The target is a DUF6083 domain-containing protein from Streptomyces venezuelae. Its site spans helices and loops, with aromatic and proline side chains lying among charged ones.

Target sequence: MASVDGKDLWRTGQDESHPDTCPKCRLPWEPVPTDDHDWIMLEPDFSSPAHTVPPRQRWYLRQGWAVQDDSCPKPGQQCRIPHALACPDQELPDLWRWLTALRKDNLRKAQRLF

The starting binder is an antibody Fv, numbered sequentially along each chain: VH: QVQLVQSGAEVKKPGASVKVSCKASGYTFTSYSISWVRQAPGQGLEWMGVIYKEGVTQYAQKLQGRVTMTTDTSTSTAYMELRSLRSDDTAVYYCARDDHLGADVWGQGTTVTVSS VL: DIQMTQSPSSLSASVGDRVTITCRASEDVKLFLSWYQQKPGKAPKLLIYAFYEPHTGVPSRFSGSGSGTDFTLTISSLQPEDFATYYCQQLKSPRTFGQGTKLEIK

Every structure and effect described here is computed rather than measured, with outcomes resting on how a structure prediction model scores the interface.

At the start, the light chain's CDR-L1 lies along the target loop from Asp45 to Pro49, and its CDR-L2 meets the helix carrying target Lys104 and Asp105. The heavy chain reaches target His51, Thr52, Pro75, Arg97 and Trp98. Each candidate is made from and compared with the reference, the best design so far.

Light p.Leu31Met with light p.Phe32Tyr scores far below the starting design, which remains the reference. Both original CDR-L1 residues rest on target Phe46, with Leu31 also reaching target Leu102 and Phe32 covering target Ser48 and Pro49. The candidate has no reliable pose. A more flexible chain and an added hydroxyl may suit this largely nonpolar patch poorly.

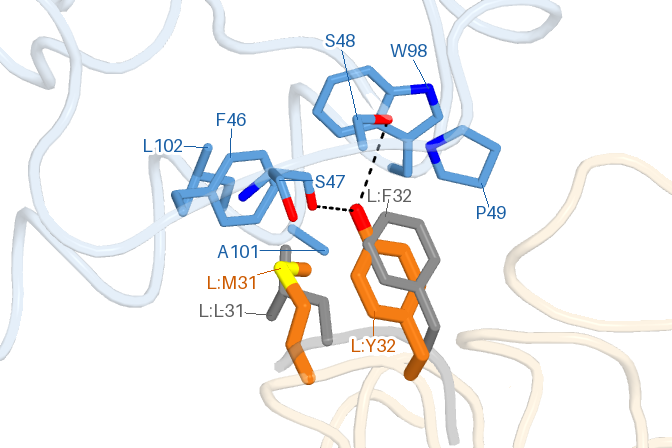
Light p.Leu31Met and p.Phe32Tyr near target Phe46, Pro49 and Leu102, with old side chains gray, new ones orange and target residues blue. Here and below, any dashes link polar atoms that lie close in one sampled model; the text goes by what most predictions agree on, which may be fewer bonds.

Heavy p.Tyr52Phe with light p.Leu91Tyr is predicted to be very harmful and is dropped. In the reference, heavy Tyr52 in CDR-H2 lies against target His51, while light Leu91 in CDR-L3 grazes target Pro49. One change removes a hydroxyl and the other adds a bulky ring, but without a dependable placement their effects cannot be traced.

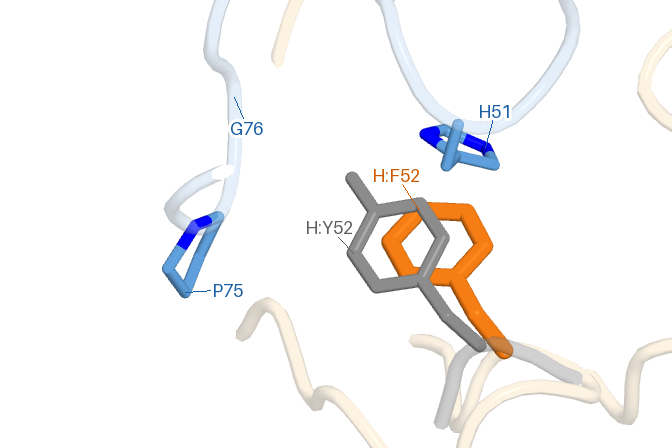
Heavy p.Tyr52Phe beside target His51, Pro75 and Gly76.

With light p.Phe51Tyr and light p.Tyr52Lys in CDR-L2, the modelled interface deteriorates sharply, so the reference stands. Light Phe51 only brushes target Asp105 and Arg108, whereas light Tyr52 packs against them and hydrogen-bonds to the backbone of target Ala101 and Asp105. The new pose is uncertain. Lysine plausibly lacks the flat surface that lets a ring settle against this helix.

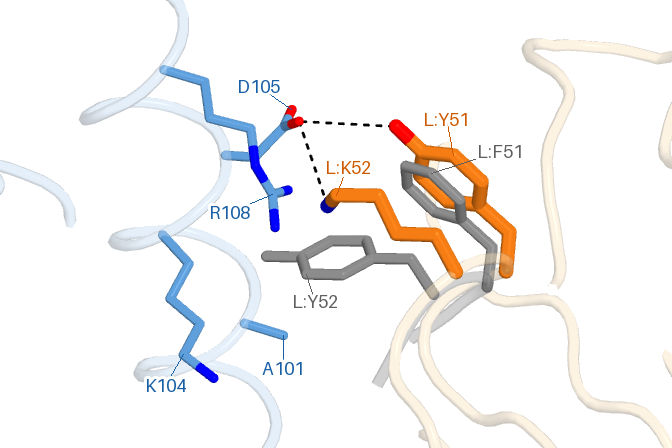
Light p.Phe51Tyr and p.Tyr52Lys with target Ala101, Lys104, Asp105 and Arg108.

A candidate combining heavy p.Tyr52Trp and light p.Tyr49Asp scores far below the reference and is set aside. It enlarges the ring next to target His51 and removes a framework tyrosine that supports target Arg97. Aspartate might seem a natural partner for arginine, but it may be too short to replace that packing. No trustworthy pose is available to check this.

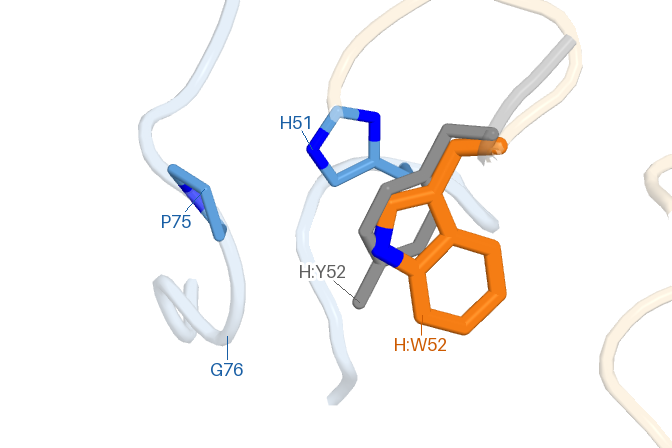
Heavy p.Tyr52Trp, laid onto the reference's pose, with target His51, Pro75 and Gly76.

Pairing heavy p.Tyr52His with light p.Lys30Leu is predicted to do great harm, and neither is kept. The ring at target His51 becomes smaller and more polar. Light Lys30 in CDR-L1 forms a salt bridge with target Asp45, hydrogen-bonds to its backbone and leans on target Phe46. Leucine could offer only the packing, though the binder's placement is too uncertain to blame either change.

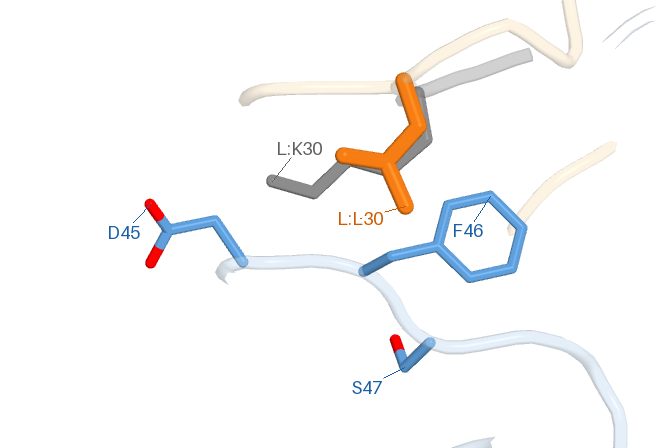
Light p.Lys30Leu beside target Asp45, Phe46 and Ser47.

Under heavy p.Asp99Arg, light p.Tyr49Ile and light p.Lys92Arg, the modelled interface deteriorates severely, leaving the reference in place. Heavy Asp99 in CDR-H3 normally forms a salt bridge with target Arg97, which light Tyr49 also flanks, and light Lys92 lies against target Gln78. No convincing complex emerges. Putting a positive charge opposite target Arg97 is a likely cost, although it is not tested alone.

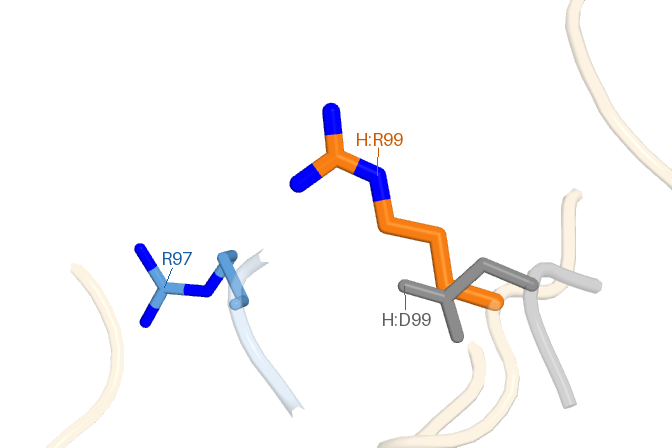
Heavy p.Asp99Arg with target Arg97.

Heavy p.His100Asp with light p.Lys30Asn scores above the reference and replaces it. Heavy Asp100 in CDR-H3 sits against target Thr52, as the histidine does. Light Asn30 gives up the salt bridge to target Asp45 but retains the backbone hydrogen bond and the contact with target Phe46. Elsewhere, light Lys92 gains a hydrogen bond to target Ser47. The charge pair at light position 30 therefore appears dispensable.

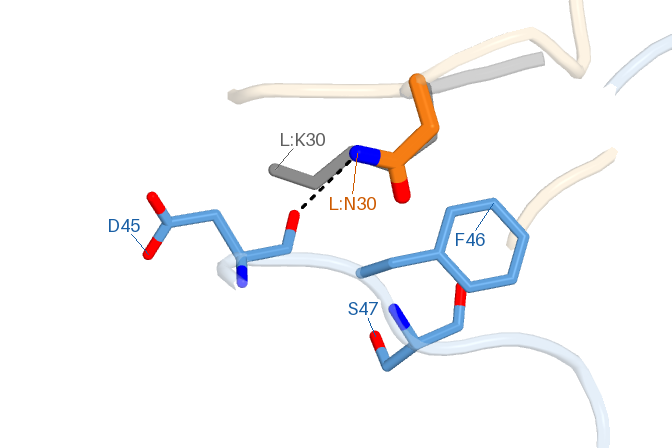
Light p.Lys30Asn beside target Asp45, Phe46 and Ser47.

Together, light p.Phe32Leu, p.Phe51Arg and p.Glu53Leu are predicted to be strongly harmful and are discarded. In the reference, light Phe32 fits among target Phe46, Ser48, Pro49 and Trp98, light Phe51 skims target Asp105, and light Glu53 forms a salt bridge with target Lys104. The candidate cannot be placed reliably. Losing the well-packed ring or the charge pair could each contribute.

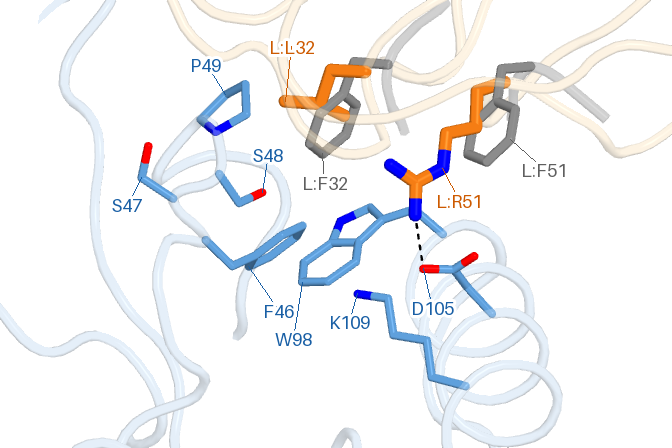
Light p.Phe32Leu and p.Phe51Arg with target Phe46, Pro49, Trp98 and Asp105.

The candidate carrying light p.Leu31Trp and light p.Phe32Leu falls far below the reference, which is retained. Its pose is unresolved. Tryptophan may crowd the space that light Leu31 fills by target Phe46 and Leu102, while leucine at light position 32 cannot reproduce an aromatic face against target Pro49 and Trp98. Hydrophobicity alone seems insufficient here.

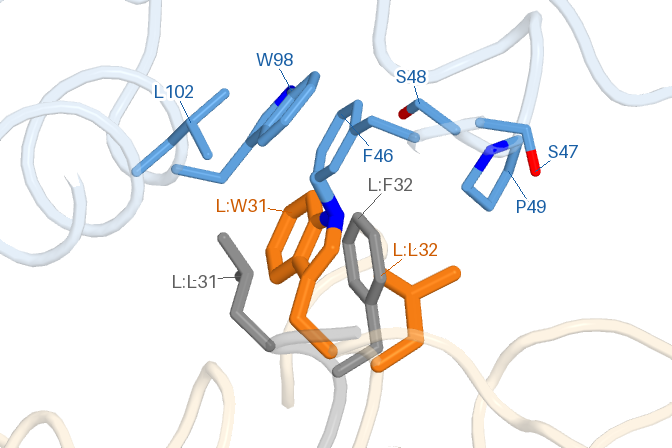
Light p.Leu31Trp and p.Phe32Leu among target Phe46, Pro49, Trp98 and Leu102.

With light p.Tyr52Phe and light p.Ser93Asp, the modelled interface improves, and both changes carry forward. Light Phe52 loses the tyrosine's hydrogen bonds to the target backbone, but its packing extends from target Asp105 to Lys104 and Arg108. This suggests that the ring matters more than the hydroxyl. Light Asp93 in CDR-L3 stays peripheral, brushing target Gln78 as serine does, and now Gly76 too. Their shares of the gain are unknown.

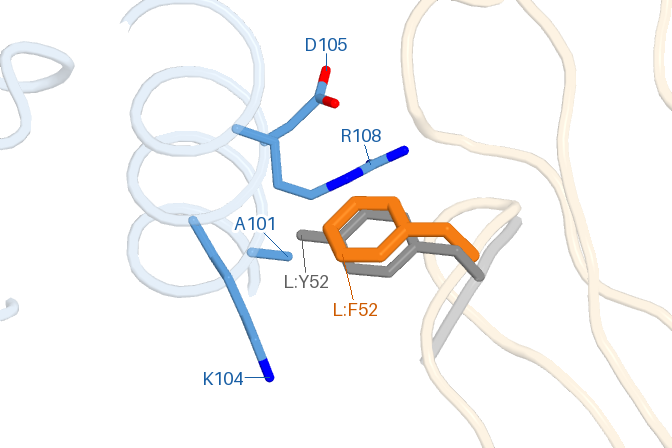
Light p.Tyr52Phe with target Ala101, Lys104, Asp105 and Arg108.

Light p.Phe32Tyr plus light p.Phe52His scores far below the reference and is not adopted. Light Tyr32 hydrogen-bonds to target Ser48 and still meets Phe46, but no longer covers Pro49 or Trp98. Light His52 contacts and hydrogen-bonds to target Arg108 while leaving Lys104 and Asp105. Light Glu53 gains a salt bridge to target Arg108, and light Lys92 loses its packing against target Gln78. The new polar bonds apparently fail to repay the lost packing.

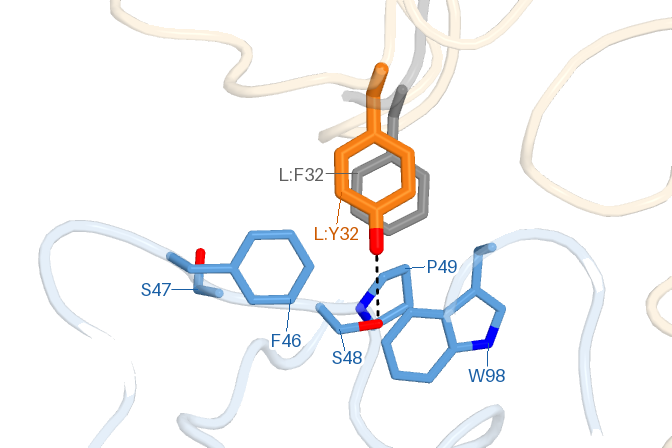
Light p.Phe32Tyr with target Phe46, Ser48, Pro49 and Trp98.

The combination of heavy p.Gln58Leu, heavy p.Leu101Val and light p.Asn30Phe is predicted to be helpful and becomes the reference. Heavy Leu58 in CDR-H2 maintains the contact with target Pro75, now with a nonpolar side chain. The smaller heavy Val101 in CDR-H3 holds target Trp98 but releases Arg97. Light Phe30 trades hydrogen bonds to the backbone of target Asp45 and Ser47 for packing against Asp45, and still meets Phe46.

Light Lys92 stops packing against target Gln78, but heavy Val56 now reaches target His51, light Leu31 target Trp98, and light Phe52 target Ala101. A broader nonpolar fit may explain the joint gain.

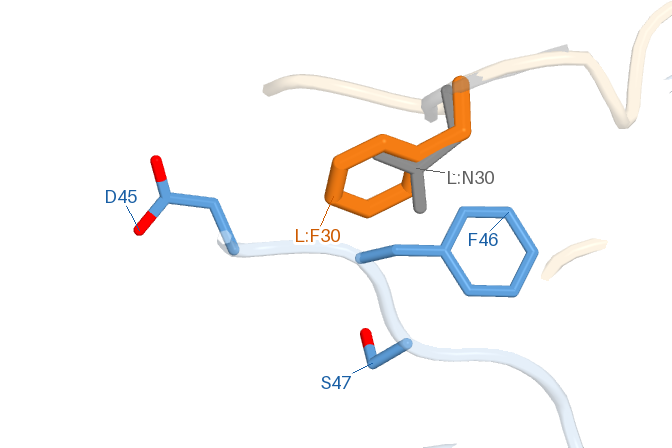
Light p.Asn30Phe beside target Asp45, Phe46 and Ser47.

After heavy p.Glu54Gln, heavy p.Asp104Gln and light p.Lys92Leu, the modelled interface deteriorates greatly, and the reference holds. Heavy Glu54 lightly contacts target His51 and Arg58, and heavy Asp104 grazes target Arg97; neither glutamine keeps a steady contact. Light Leu92 rests on target Pro49 but forfeits the lysine's hydrogen bonds to target Ser47 and Gln78, possibly removing a polar anchor. Other contacts rearrange, with light Leu31 leaving target Trp98 and Leu102 for Asp105.

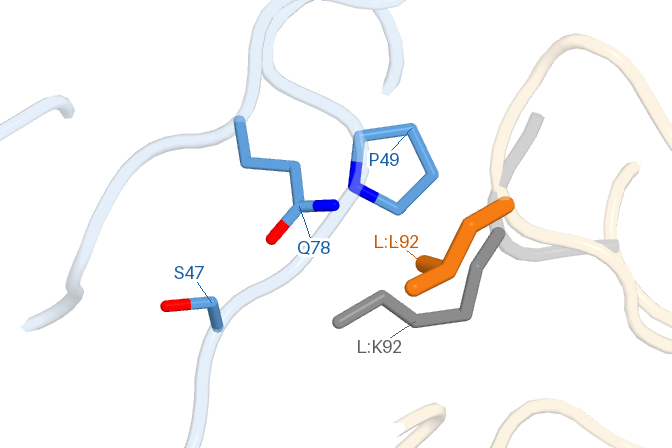
Light p.Lys92Leu with target Ser47, Pro49 and Gln78.

Heavy p.Ala103Gly with light p.Leu31Ile scores above the reference, and both are kept. Heavy position 103 in CDR-H3 has no lasting target contact before or after. Light Ile31, branched nearer the backbone than leucine, keeps target Trp98 and Leu102 but loses Phe46. Target Arg97 gains packing from heavy Val101 and a hydrogen bond from light His55. Glycine may let the loop settle differently, but the contacts at the changed positions do not explain the gain.

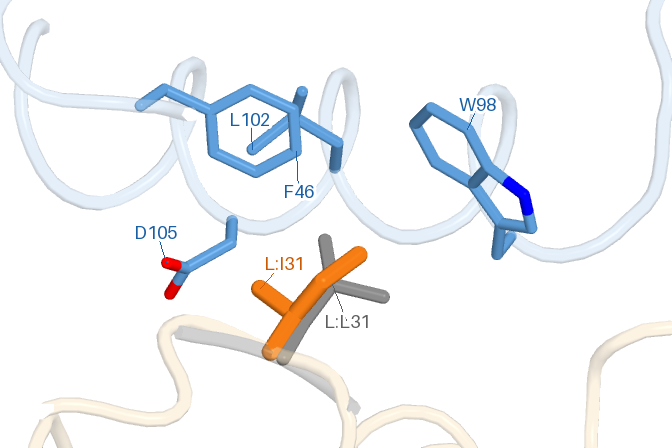
Light p.Leu31Ile among target Phe46, Trp98, Leu102 and Asp105.

Introducing heavy p.Leu58Phe and light p.Tyr49Arg is predicted to be very harmful, so the reference is unchanged. Heavy Leu58 lies on target Pro75 and light Tyr49 on target Arg97, but their replacements cannot be located with confidence. Arginine could repel target Arg97, and phenylalanine could be too large beside the proline.

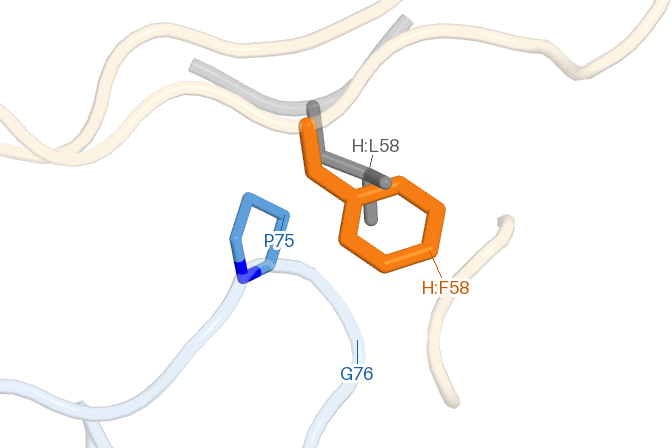
Heavy p.Leu58Phe beside target Pro75 and Gly76.

A candidate with heavy p.Tyr52Trp and heavy p.Asp104Phe scores far below the reference and goes no further. Heavy Trp52 still lies against target His51. Heavy Asp104 in CDR-H3 forms a salt bridge with target Arg97 in the current reference, whereas phenylalanine finds no stable partner. That arginine also loses heavy Val101 and light His55. Its lost support plausibly outweighs gains such as a hydrogen bond from heavy Glu54 to target His51, though the tryptophan may contribute too.

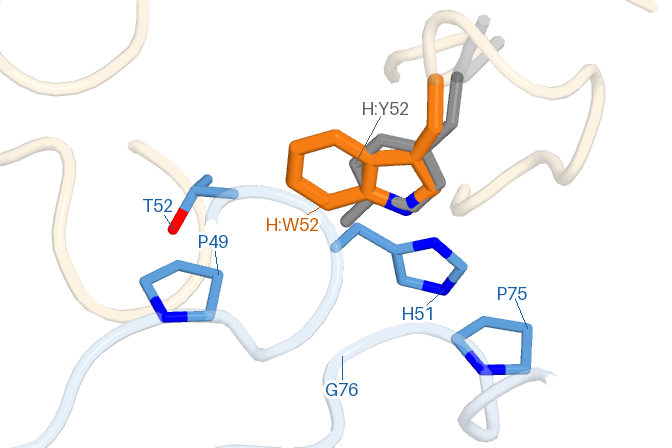
Heavy p.Tyr52Trp with target Pro49, His51, Thr52 and Pro75.

Heavy p.Val101Ser with light p.His55Gln is predicted to be harmless, scoring about level with the reference, which stays. Heavy Ser101 only skims target Arg97 and Trp98, where valine packs against both. Light Gln55 in CDR-L2 preserves the hydrogen bond to target Arg97, while heavy Asp104 loses its salt bridge. The contacts do not show why these losses cost so little.

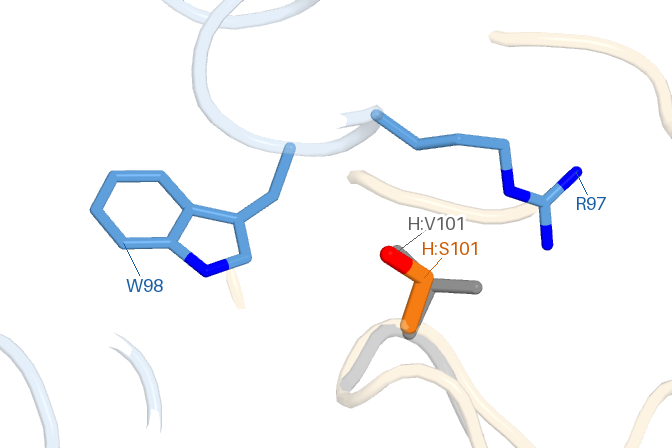
Heavy p.Val101Ser beside target Arg97 and Trp98.

The best design carries heavy p.Gln58Leu, p.His100Asp, p.Leu101Val and p.Ala103Gly, with light p.Lys30Phe, p.Leu31Ile, p.Tyr52Phe and p.Ser93Asp. It scores far above the start, and its interface is predicted with confidence.

Final sequence: VH: QVQLVQSGAEVKKPGASVKVSCKASGYTFTSYSISWVRQAPGQGLEWMGVIYKEGVTLYAQKLQGRVTMTTDTSTSTAYMELRSLRSDDTAVYYCARDDDVGGDVWGQGTTVTVSS VL: DIQMTQSPSSLSASVGDRVTITCRASEDVFIFLSWYQQKPGKAPKLLIYAFFEPHTGVPSRFSGSGSGTDFTLTISSLQPEDFATYYCQQLKDPRTFGQGTKLEIK

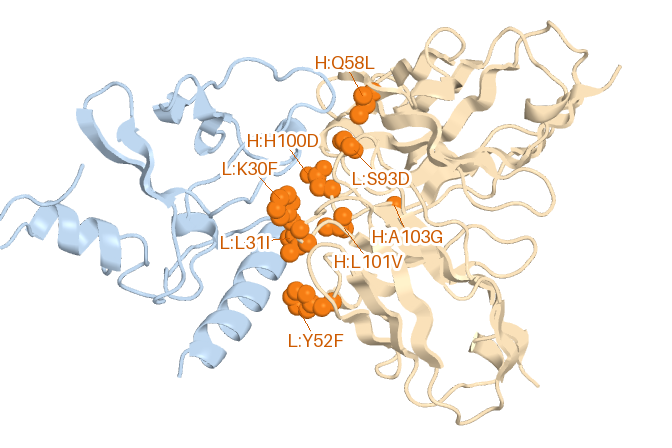
The whole final complex, with the target pale blue, the binder pale orange and side chains that differ from the start as orange spheres.

Because every candidate combines changes, the preferences at single positions are inferences. The predictions favor a closely fitted nonpolar surface over target Phe46, Pro49, Trp98 and Leu102, made of light Phe30, a medium branched residue such as light Ile31, and light Phe32. They also favor light Phe52 against the target helix, with light Glu53 paired to target Lys104 and light Lys92 hydrogen-bonded to target Ser47 and Gln78. Heavy Tyr52, Val56 and Leu58 cover target His51 and Pro75.

Around target Arg97, the favored setting combines acidic heavy Asp99 and Asp104, aromatic light Tyr49 and a hydrogen-bonding residue at light position 55. There is some latitude, since the heavy Asp104 salt bridge and the packing at heavy position 101 can lapse with little predicted cost. The predictions argue against positive charges near target Arg97, replacing heavy Tyr52 or light Phe32, enlarging light position 31, and giving up broad ring packing for new polar bonds.